Researcher: The target is bacterial large ribosomal subunit protein uL18: MRRHKRVRAKVAGTKARPRISVFKSNRNLLVQFIDDQTGKTILSIKGSVSKSNKAKGTKTEKASSIAKALSEKAKEMGIKEAVLDRGGSKYHGRIKALVEGLRAGGLKI

The starting binder is a nanobody: EVQLVESGGGLVQPGRSLTLSCAASGFTFGDSVYGWYRQAPGKQRELVAAIFEDETKYADSVKGRFTISRDNAKNSIYLQMNSLRPEDTALYYCAIRILLDGEVTISPDGMYWGQGTQVTVSS

Co-folded model of the target and the binder:
């Protein structure tokens, strides 16, 4: 019914409450915290799954590991909030693991 | 040393097409983020398009008109710009963010820029 436009049109980040942008592929997850007021990326991290290990839980575990690293750095920088930009992705799997990990690390999303 | 060289800019009439190219050298292999940015006079530099592996993202102002792509064999990235408009006039920069797996990178670390190529769309 509603598909693309509303979610994307309403998501904008600031330095204090950055937008969480996610690129995901079969082997990689790239997460960026973006300040849309300046157009600059504040933080970036990628996590890849080993070519020899393709178990489903491995991708979710990597998303949680990325979330832990990001939340620790965000805390050091005084970033307490963020807003998720799903970019049309559904809230499950690696995206869900990422967001829940960030929340567990102290970010209000 | 990482070097990025843009080419393909020029003066074109509205509605025409251009393809920008960026040849990259001097960096390590892998899953880098490649992007095209532009800066119009008096404005801040803005993201136009980004590609990471097979995933792309675009600024709303260029969606459906511009396409980013890469050729790993030639270590190059491209921006196909169709249906050009006067507001697309800007200095276009190629950029790469080199990321280490599992490590948080704080801007501007890991970010490399070309010198830019001018695109002018004018009647």
């Amino acid at each position: 019914m509603r598909r693309h436009k509303r979610v994307r049109a309403k998501v904008a980040g600031t330095k204090a409450r950055p937008r969480i942008s996610v690129f995901k592929s079969n082997r990689n997850l790239l997460v960026q915290f973006i300040d849309d007021q300046t157009g600059k990326t504040i933080l970036s991290i990628k996590g890849s799954v080993s070519k020899s290990n393709k178990a489903k839980g491995t991708k979710t575990e990597k998303a949680s590991s990325i979330a832990k690293a990001l939340s620790e750095k965000a805390k050091e920088m005084g970033i307490k909030e963020a807003v998720l930009d799903r970019g049309g992705s559904k809230y499950h799997g690696r995206i869900k693991a990422l967001v829940e990990g960030l929340r567990a690390g102290g970010l209000k999303i | 040393e990482v070097q990025l060289v843009e080419s393909g800019g020029g003066l074109v009439q509205p509605g025409r097409s251009l393809t920008l190219s960026c040849a990259a050298s001097g960096f390590t292999f892998g899953d880098s983020v490649y992007g095209w940015y532009r800066q119009a006079p008096g404005k801040q530099r803005e993201l136009v398009a980004a590609i990471f592996e097979d995933e792309t993202k675009y600024a709303d102002s260029v969606k459906g008109r511009f396409t980013i792509s890469r050729d790993n064999a030639k270590n190059s990235i491209y921006l196909q710009m169709n249906s050009l408009r006067p507001e697309d006039t800007a200095l276009y920069y190629c950029a790469i963010r080199i990321l280490l797996d599992g490590e948080v990178t704080i801007s501007p670390d890991g970010m490399y820029w070309g010198q830019g190529t001018q695109v002018t769309v004018s009647s």

Where do they meet?

Modeller: Numbering runs sequentially along each chain, without an antibody scheme. The binder's CDR1 and CDR2 loops cover a sheet around target Phe23, Asn28 and Leu30. CDR3 pairs with the target strand from Ile42 to Lys46 and reaches the neighbouring helix. All structures and binding effects here are computed, with no experimental confirmation.

Researcher: Binder Asp31 touches target Asn28 and Lys46, binder Val33 touches target Leu30, and binder Asp101 forms salt bridges with target Lys46 and Lys62. Could aspartate 31 to glutamate, valine 33 to lysine and aspartate 101 to leucine boost binding?

Modeller: No, predicted binding drops sharply, with no reliable pose. Charge beside a hydrophobic patch and removal of a salt-bridging acid are both plausible causes.

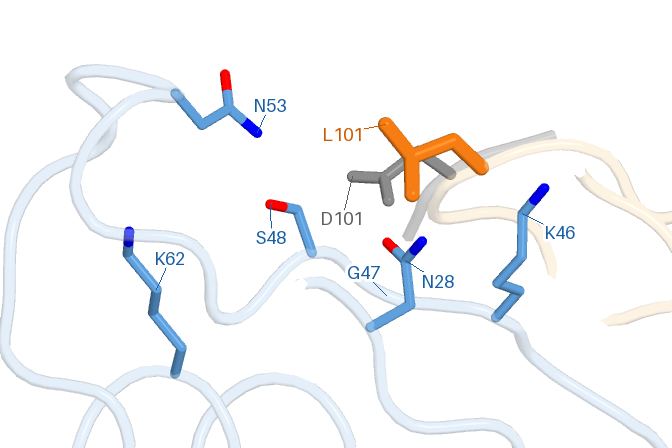
Aspartate 101 to leucine, old side chain gray and new orange, with target residues including Lys46, Ser48 and Lys62 in blue. These views use one predicted model apiece and draw its polar contacts as dashes; the description keeps to bonds found in a majority of the models.

Researcher: Binder Ile106 rests against target Leu43, Lys73 and Met77. Compared with the parent, our best design so far, does isoleucine 106 to tyrosine improve binding?

Modeller: No, predicted binding declines. The pose is uncertain, but the ring may be too bulky here.

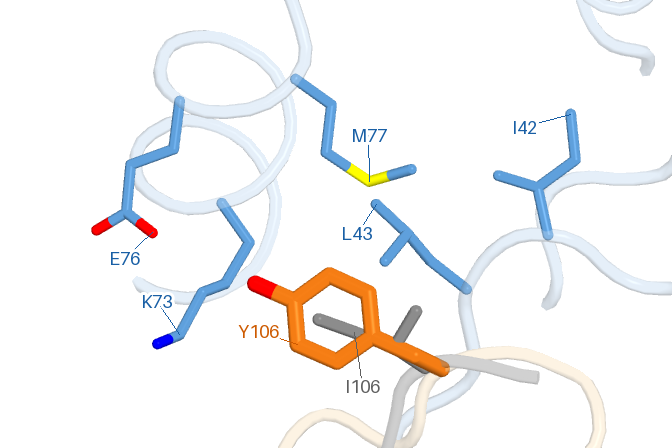
Isoleucine 106 to tyrosine, with target Leu43, Lys73 and Met77.

Researcher: Would valine 33 to phenylalanine, at the contact with target Leu30, be a gain or a loss?

Modeller: A predicted gain, making this the parent. The ring reaches target Phe23 and Gln32 as well as Leu30, probably covering the sheet more fully. Binder Asp31 gains a salt bridge to target Lys46, while binder Asp101 loses its bridges.

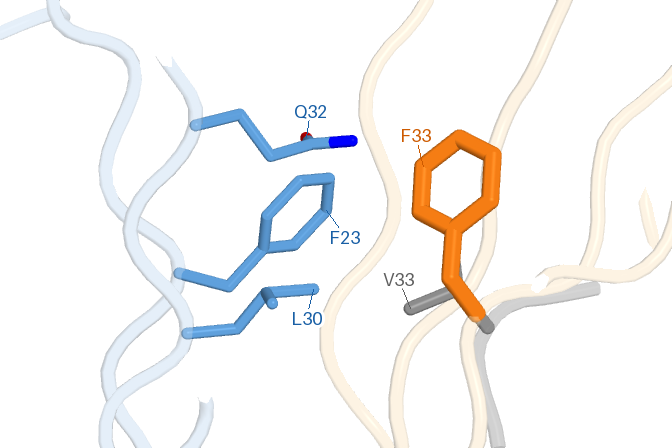
Valine 33 to phenylalanine, with target Phe23, Leu30 and Gln32.

Researcher: Binder Glu53 hydrogen-bonds to target Ser25 and Asn28. Is binding impaired by glutamate 53 to aspartate?

Modeller: No, it's predicted to be preserved. The shorter acid makes the same hydrogen bonds, and the parent stays.

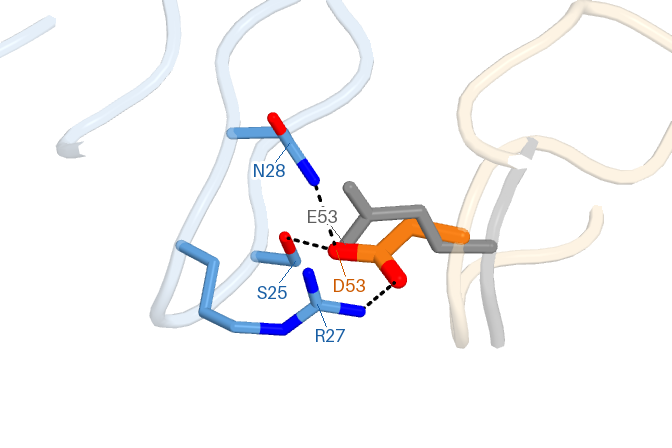
Glutamate 53 to aspartate, with target Ser25, Arg27 and Asn28.

Researcher: Binder Glu55 lies against target Phe23. Would glutamate 55 to aspartate hurt the grip?

Modeller: No, modelled binding holds steady. Aspartate keeps that contact and adds a hydrogen bond to target Lys24's backbone, without evident benefit. The swap isn't kept.

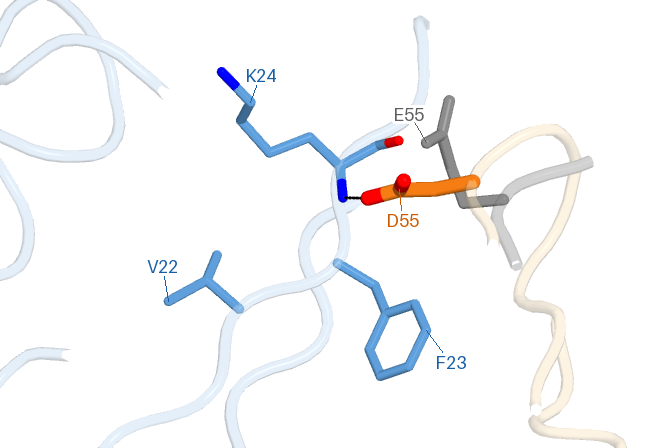
Glutamate 55 to aspartate, with target Val22, Phe23 and Lys24.

Researcher: Binder Arg97 grazes target Thr41 and Ser44, binder Asp101 contacts target Gly47 and Ser48, and binder Thr105 pairs backbones with target Ser44. Could arginine 97 to glutamine, aspartate 101 to glutamate and threonine 105 to leucine boost binding?

Modeller: Yes, predicted binding rises, and all three carry forward. Glutamine hydrogen-bonds to target Ser44, glutamate still bonds to target Ser48, and leucine retains the backbone pairing. The new bond may help, but no swap is isolated.

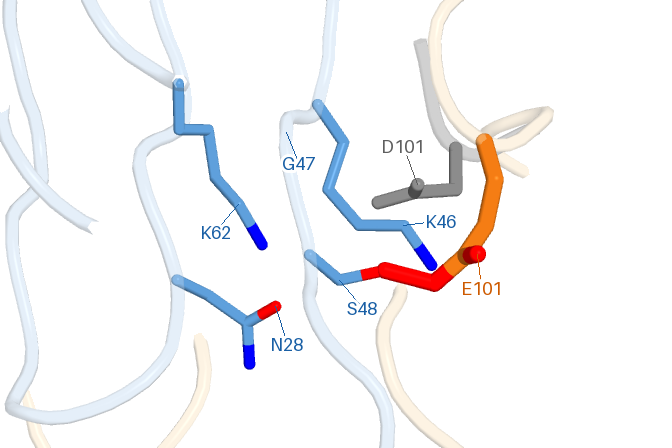
Aspartate 101 to glutamate, with target Lys46, Ser48 and Lys62.

Researcher: Binder Glu53 still bonds to target Ser25 and Asn28. Against this parent, does glutamate 53 to aspartate improve binding?

Modeller: Yes, computed binding improves, and the swap is kept. Those bonds persist, while salt bridges appear from binder Asp31 to target Arg27 and binder Glu101 to target Lys46. Since this swap was neutral earlier, its benefit seems to depend on the surrounding sequence.

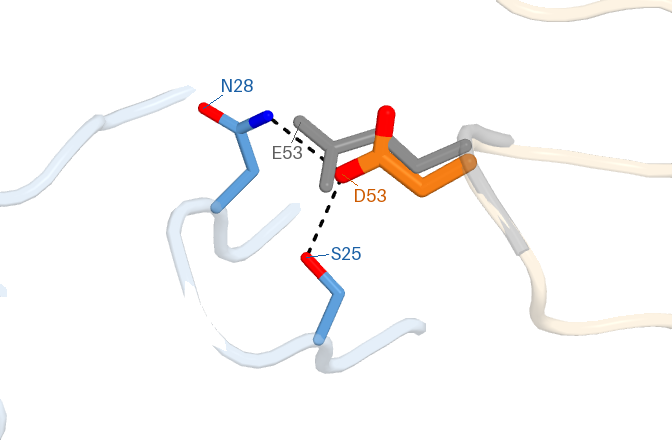
Glutamate 53 to aspartate, with target Ser25 and Asn28.

Researcher: Binder Glu55 contacts target Phe23 and Lys24, binder Leu100 grazes target Lys46, and binder Ser107 pairs with target Ile42. Would glutamate 55 to aspartate, leucine 100 to proline and serine 107 to glutamate be a gain or a loss?

Modeller: A predicted gain, giving a new parent. Binder Glu107 adds packing against target Lys40, and binder Leu99 gains a backbone hydrogen bond to target Lys46, though the newly gained salt bridges disappear. Proline may stiffen the loop, but the credit can't be divided.

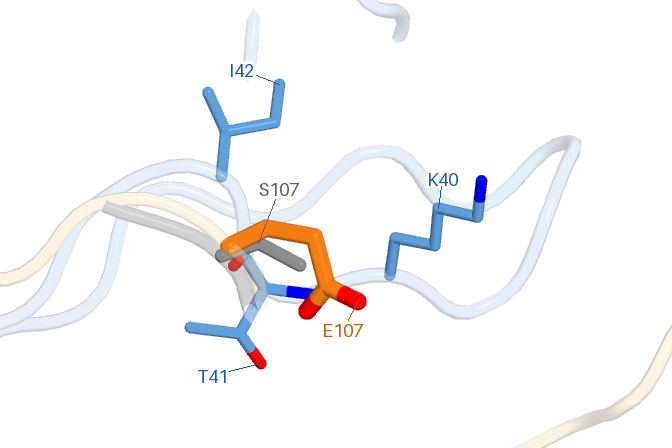
Serine 107 to glutamate, with target Lys40, Thr41 and Ile42.

Researcher: Binder Glu107 now touches target Lys40 and pairs with target Ile42. Is binding impaired by glutamate 107 to proline?

Modeller: Yes, it's predicted to be impaired, so the parent stays. Both contacts give way to packing against target Thr41. Proline has no backbone amide hydrogen, which probably breaks the strand pairing.

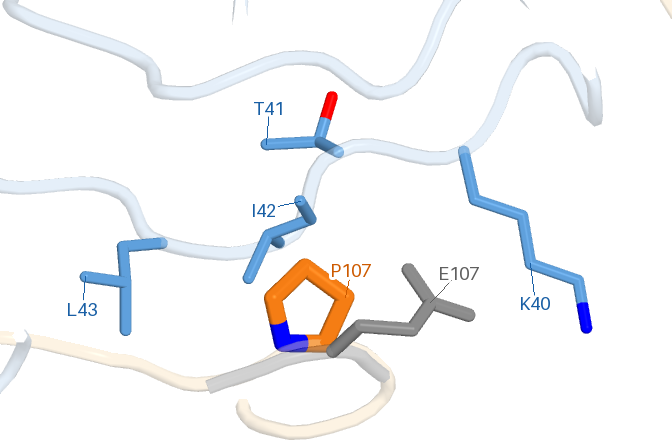
Glutamate 107 to proline, with target Lys40, Thr41 and Ile42.

Researcher: Binder Phe52 sits among target Phe23, Asn28, Leu30 and Lys46. Would the phenylalanine 52 to glutamate variant hurt the grip?

Modeller: Yes, modelled binding weakens greatly, and no dependable pose emerges. This largely hydrophobic patch probably offers little return for stripping water from an acid.

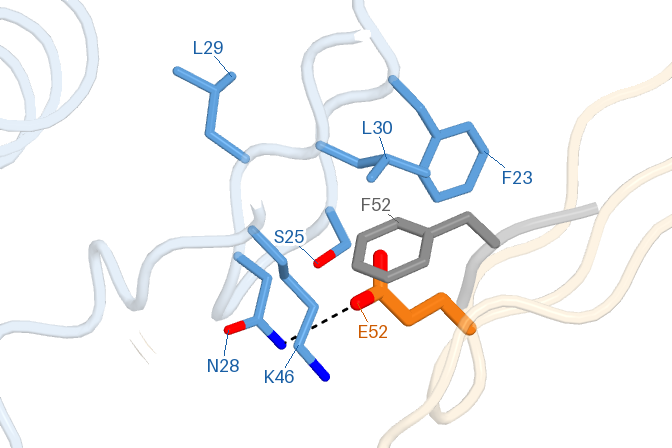
Phenylalanine 52 to glutamate, with target Phe23, Asn28, Leu30 and Lys46.

Researcher: Binder Lys57 contacts target Val22 and Phe23, binder Leu99 contacts target Leu30 and Lys46, and binder Leu105 pairs with target Ser44. Could lysine 57 to arginine, leucine 99 to valine and leucine 105 to methionine boost binding?

Modeller: No, predicted binding falls steeply. Arginine and methionine keep the old contacts, while valine trades target Leu30 for Ile45 and loses the backbone bond to target Lys46. Valine's shorter reach may matter, though any of the swaps could contribute.

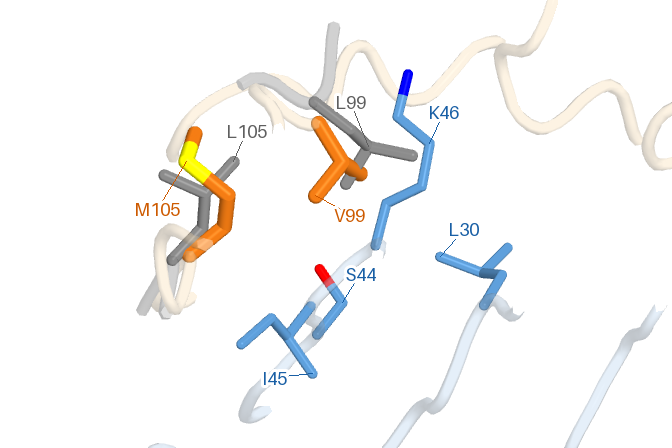
Leucine 99 to valine and leucine 105 to methionine, with target Leu30, Ser44, Ile45 and Lys46.

Researcher: Binder Thr56 only brushes target Phe23. Does threonine 56 to methionine improve on the parent?

Modeller: No, predicted binding is on a par, and the parent stays. Methionine finds no consistent target contact, suggesting a peripheral position.

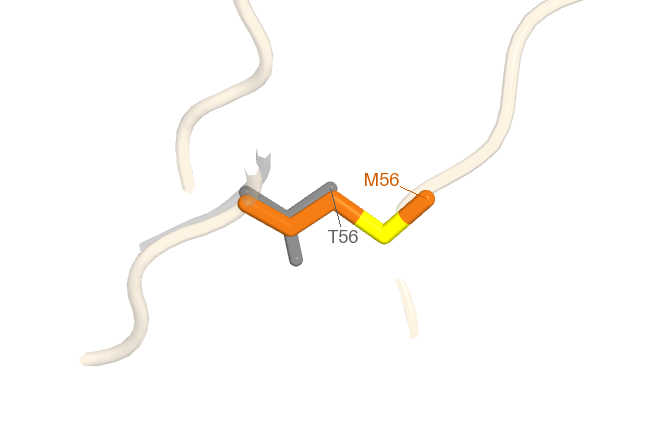
Threonine 56 to methionine, with no target residue close enough to draw.

Researcher: Binder Glu101 contacts target Gly47, Ser48 and Lys62, binder Glu103 skims target Ser44 and Ile45, and binder Glu107 contacts target Lys40 and Ile42. Would glutamate 101 to tyrosine, glutamate 103 to tyrosine and glutamate 107 to tryptophan be a gain or a loss?

Modeller: Neither, by prediction, so none is kept. Binder Tyr101 gives up bonds to target Ser48 and Lys62 but reaches target Asn28 and Lys46. Binder Tyr103 remains marginal, and binder Trp107 keeps the pairing and adds target Thr41. Extra packing may offset the lost polar contacts.

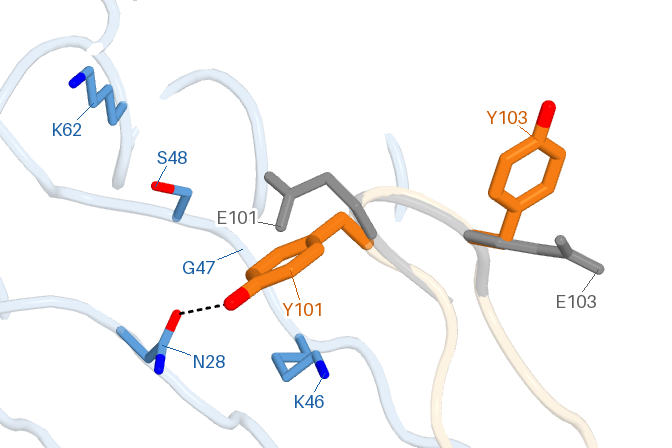
Glutamate 101 to tyrosine and glutamate 103 to tyrosine, with target Asn28, Lys46, Ser48 and Lys62.

Researcher: Binder Glu101 bonds to target Ser48 and Lys62, while binder Val104 and Ile106 nestle between target Leu43 and the helix bearing Lys73. Is binding impaired by glutamate 101 to valine, valine 104 to isoleucine and isoleucine 106 to proline?

Modeller: Yes, severely in the prediction. Binder Ile104 keeps its contacts, but binder Val101 loses the polar bonds and binder Pro106 loses the helix. Binder Glu107 shifts its pairing from target Ile42 to Thr41. Proline may distort the strand, though its effect isn't isolated.

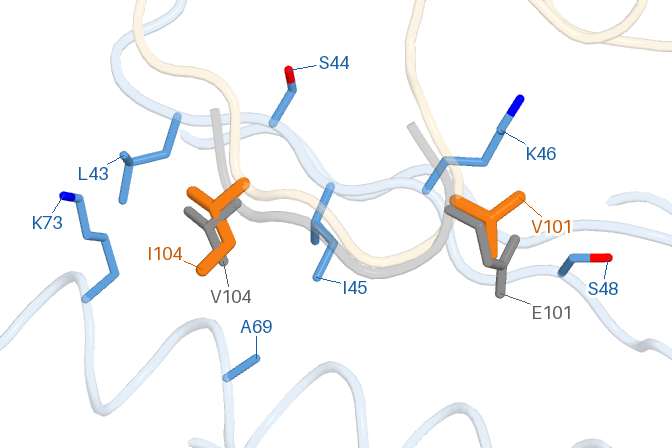
Valine 104 to isoleucine and glutamate 101 to valine, with target Leu43, Ser48, Ala69 and Lys73.

Researcher: Binder Lys57 hydrogen-bonds to target Val22's backbone and leans on target Phe23. Would lysine 57 to valine hurt the grip?

Modeller: Yes, computed binding is far weaker. Valine keeps the packing, but its side chain cannot donate that bond, which may anchor the pose. Binder Asp31 also loses target Lys46, and binder Phe33 loses target Gln32.

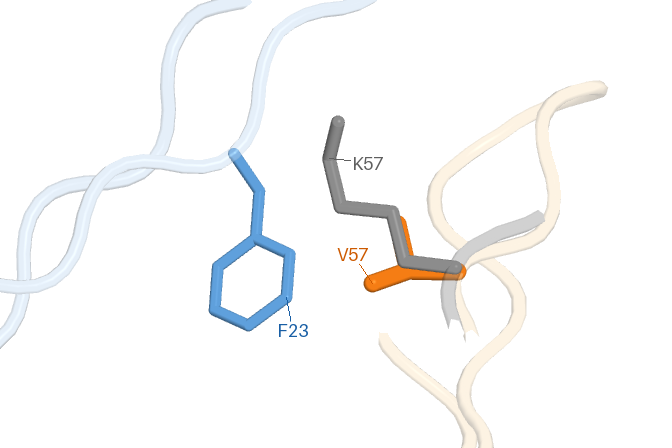
Lysine 57 to valine beside target Phe23, with the old binder overlaid on the new pose.

Researcher: Binder Phe52 contacts target Phe23, Asn28, Leu30 and Lys46. Would phenylalanine 52 to threonine be a gain or a loss?

Modeller: A predicted loss. Of those contacts only target Phe23 remains, so threonine seems too small to span the patch.

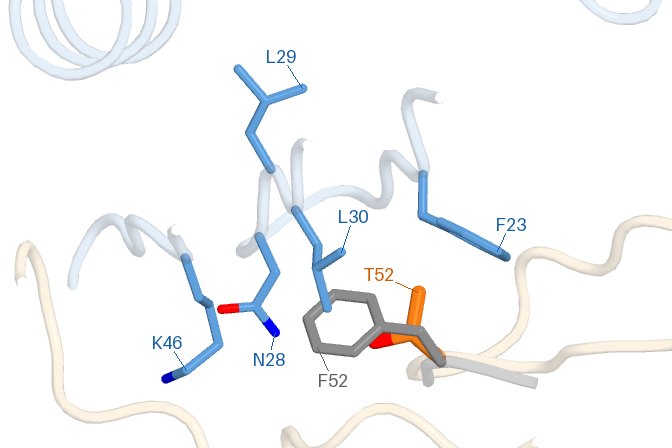
Phenylalanine 52 to threonine, with target Phe23, Asn28, Leu30 and Lys46.

Researcher: Binder Phe33 covers target Phe23, Leu30 and Gln32, while binder Ile51 and Thr56 scarcely reach target Phe23. Could phenylalanine 33 to tyrosine, isoleucine 51 to phenylalanine and threonine 56 to methionine boost binding?

Modeller: No, binding is expected to stay level, and the parent stands. Tyrosine covers the same residues and the other swaps add no firm contact, which probably explains the tie.

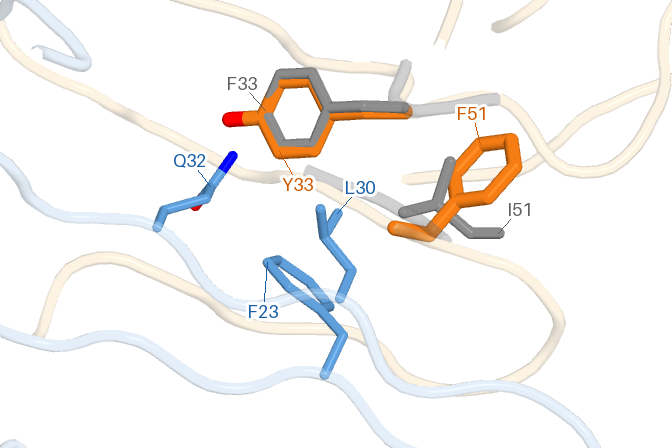
Phenylalanine 33 to tyrosine and isoleucine 51 to phenylalanine, with target Phe23, Leu30 and Gln32.

Researcher: Binder Leu105 pairs backbones with target Ser44. Does leucine 105 to aspartate improve on the parent?

Modeller: No, predicted binding declines sharply. The pairing survives, and binder Glu107 merely loses target Lys40, so the contacts don't explain a drop this large. Aspartate's low preference for strands may contribute.

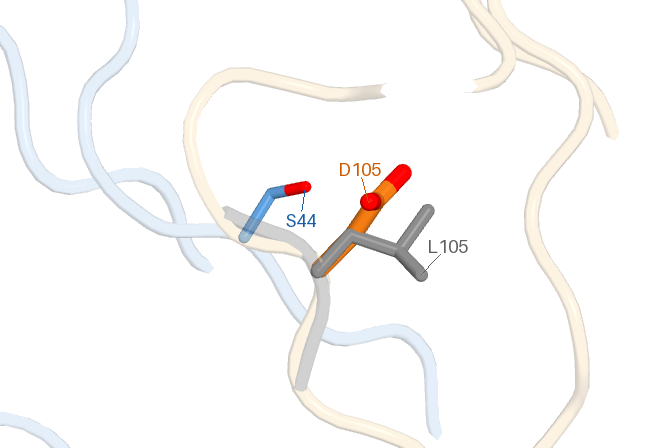
Leucine 105 to aspartate, with target Ser44.

Researcher: Which design is best overall?

Modeller: The standing parent, whose new residues are Phe33, Asp53, Asp55, Gln97, Pro100, Glu101, Leu105 and Glu107. It has a confidently modelled interface and far better predicted binding than the start: EVQLVESGGGLVQPGRSLTLSCAASGFTFGDSFYGWYRQAPGKQRELVAAIFDDDTKYADSVKGRFTISRDNAKNSIYLQMNSLRPEDTALYYCAIQILPEGEVLIEPDGMYWGQGTQVTVSS

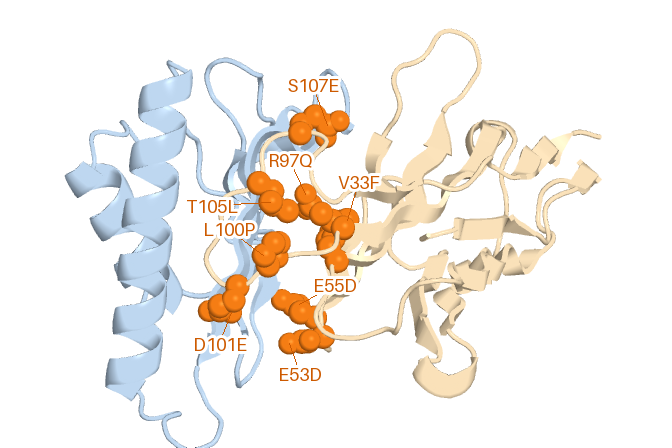
The final complex, target pale blue and binder pale orange, with side chains that differ from the start as orange spheres.

Researcher: What does this target want from a binder?

Modeller: The predictions favor aromatic rings at binder positions 33 and 52, covering target Phe23 and Leu30. Around them, they favor binder Lys57 reaching the target backbone and an acid at binder 53 bonding to target Ser25 and Asn28.

In CDR3, they favor a strand paired with target Ile42, Ser44 and Lys46, with aliphatic binder Val104 and Ile106 against the helix and leucines retained at binder 99 and 105. Binder positions 56, 101, 103 and 107 appear more tolerant, the last three judged from a combined variant.

In the binder, they argue against a small or acidic residue at 52, valine at 57, aspartate at 105, tyrosine at 106, and proline at 107 or probably 106.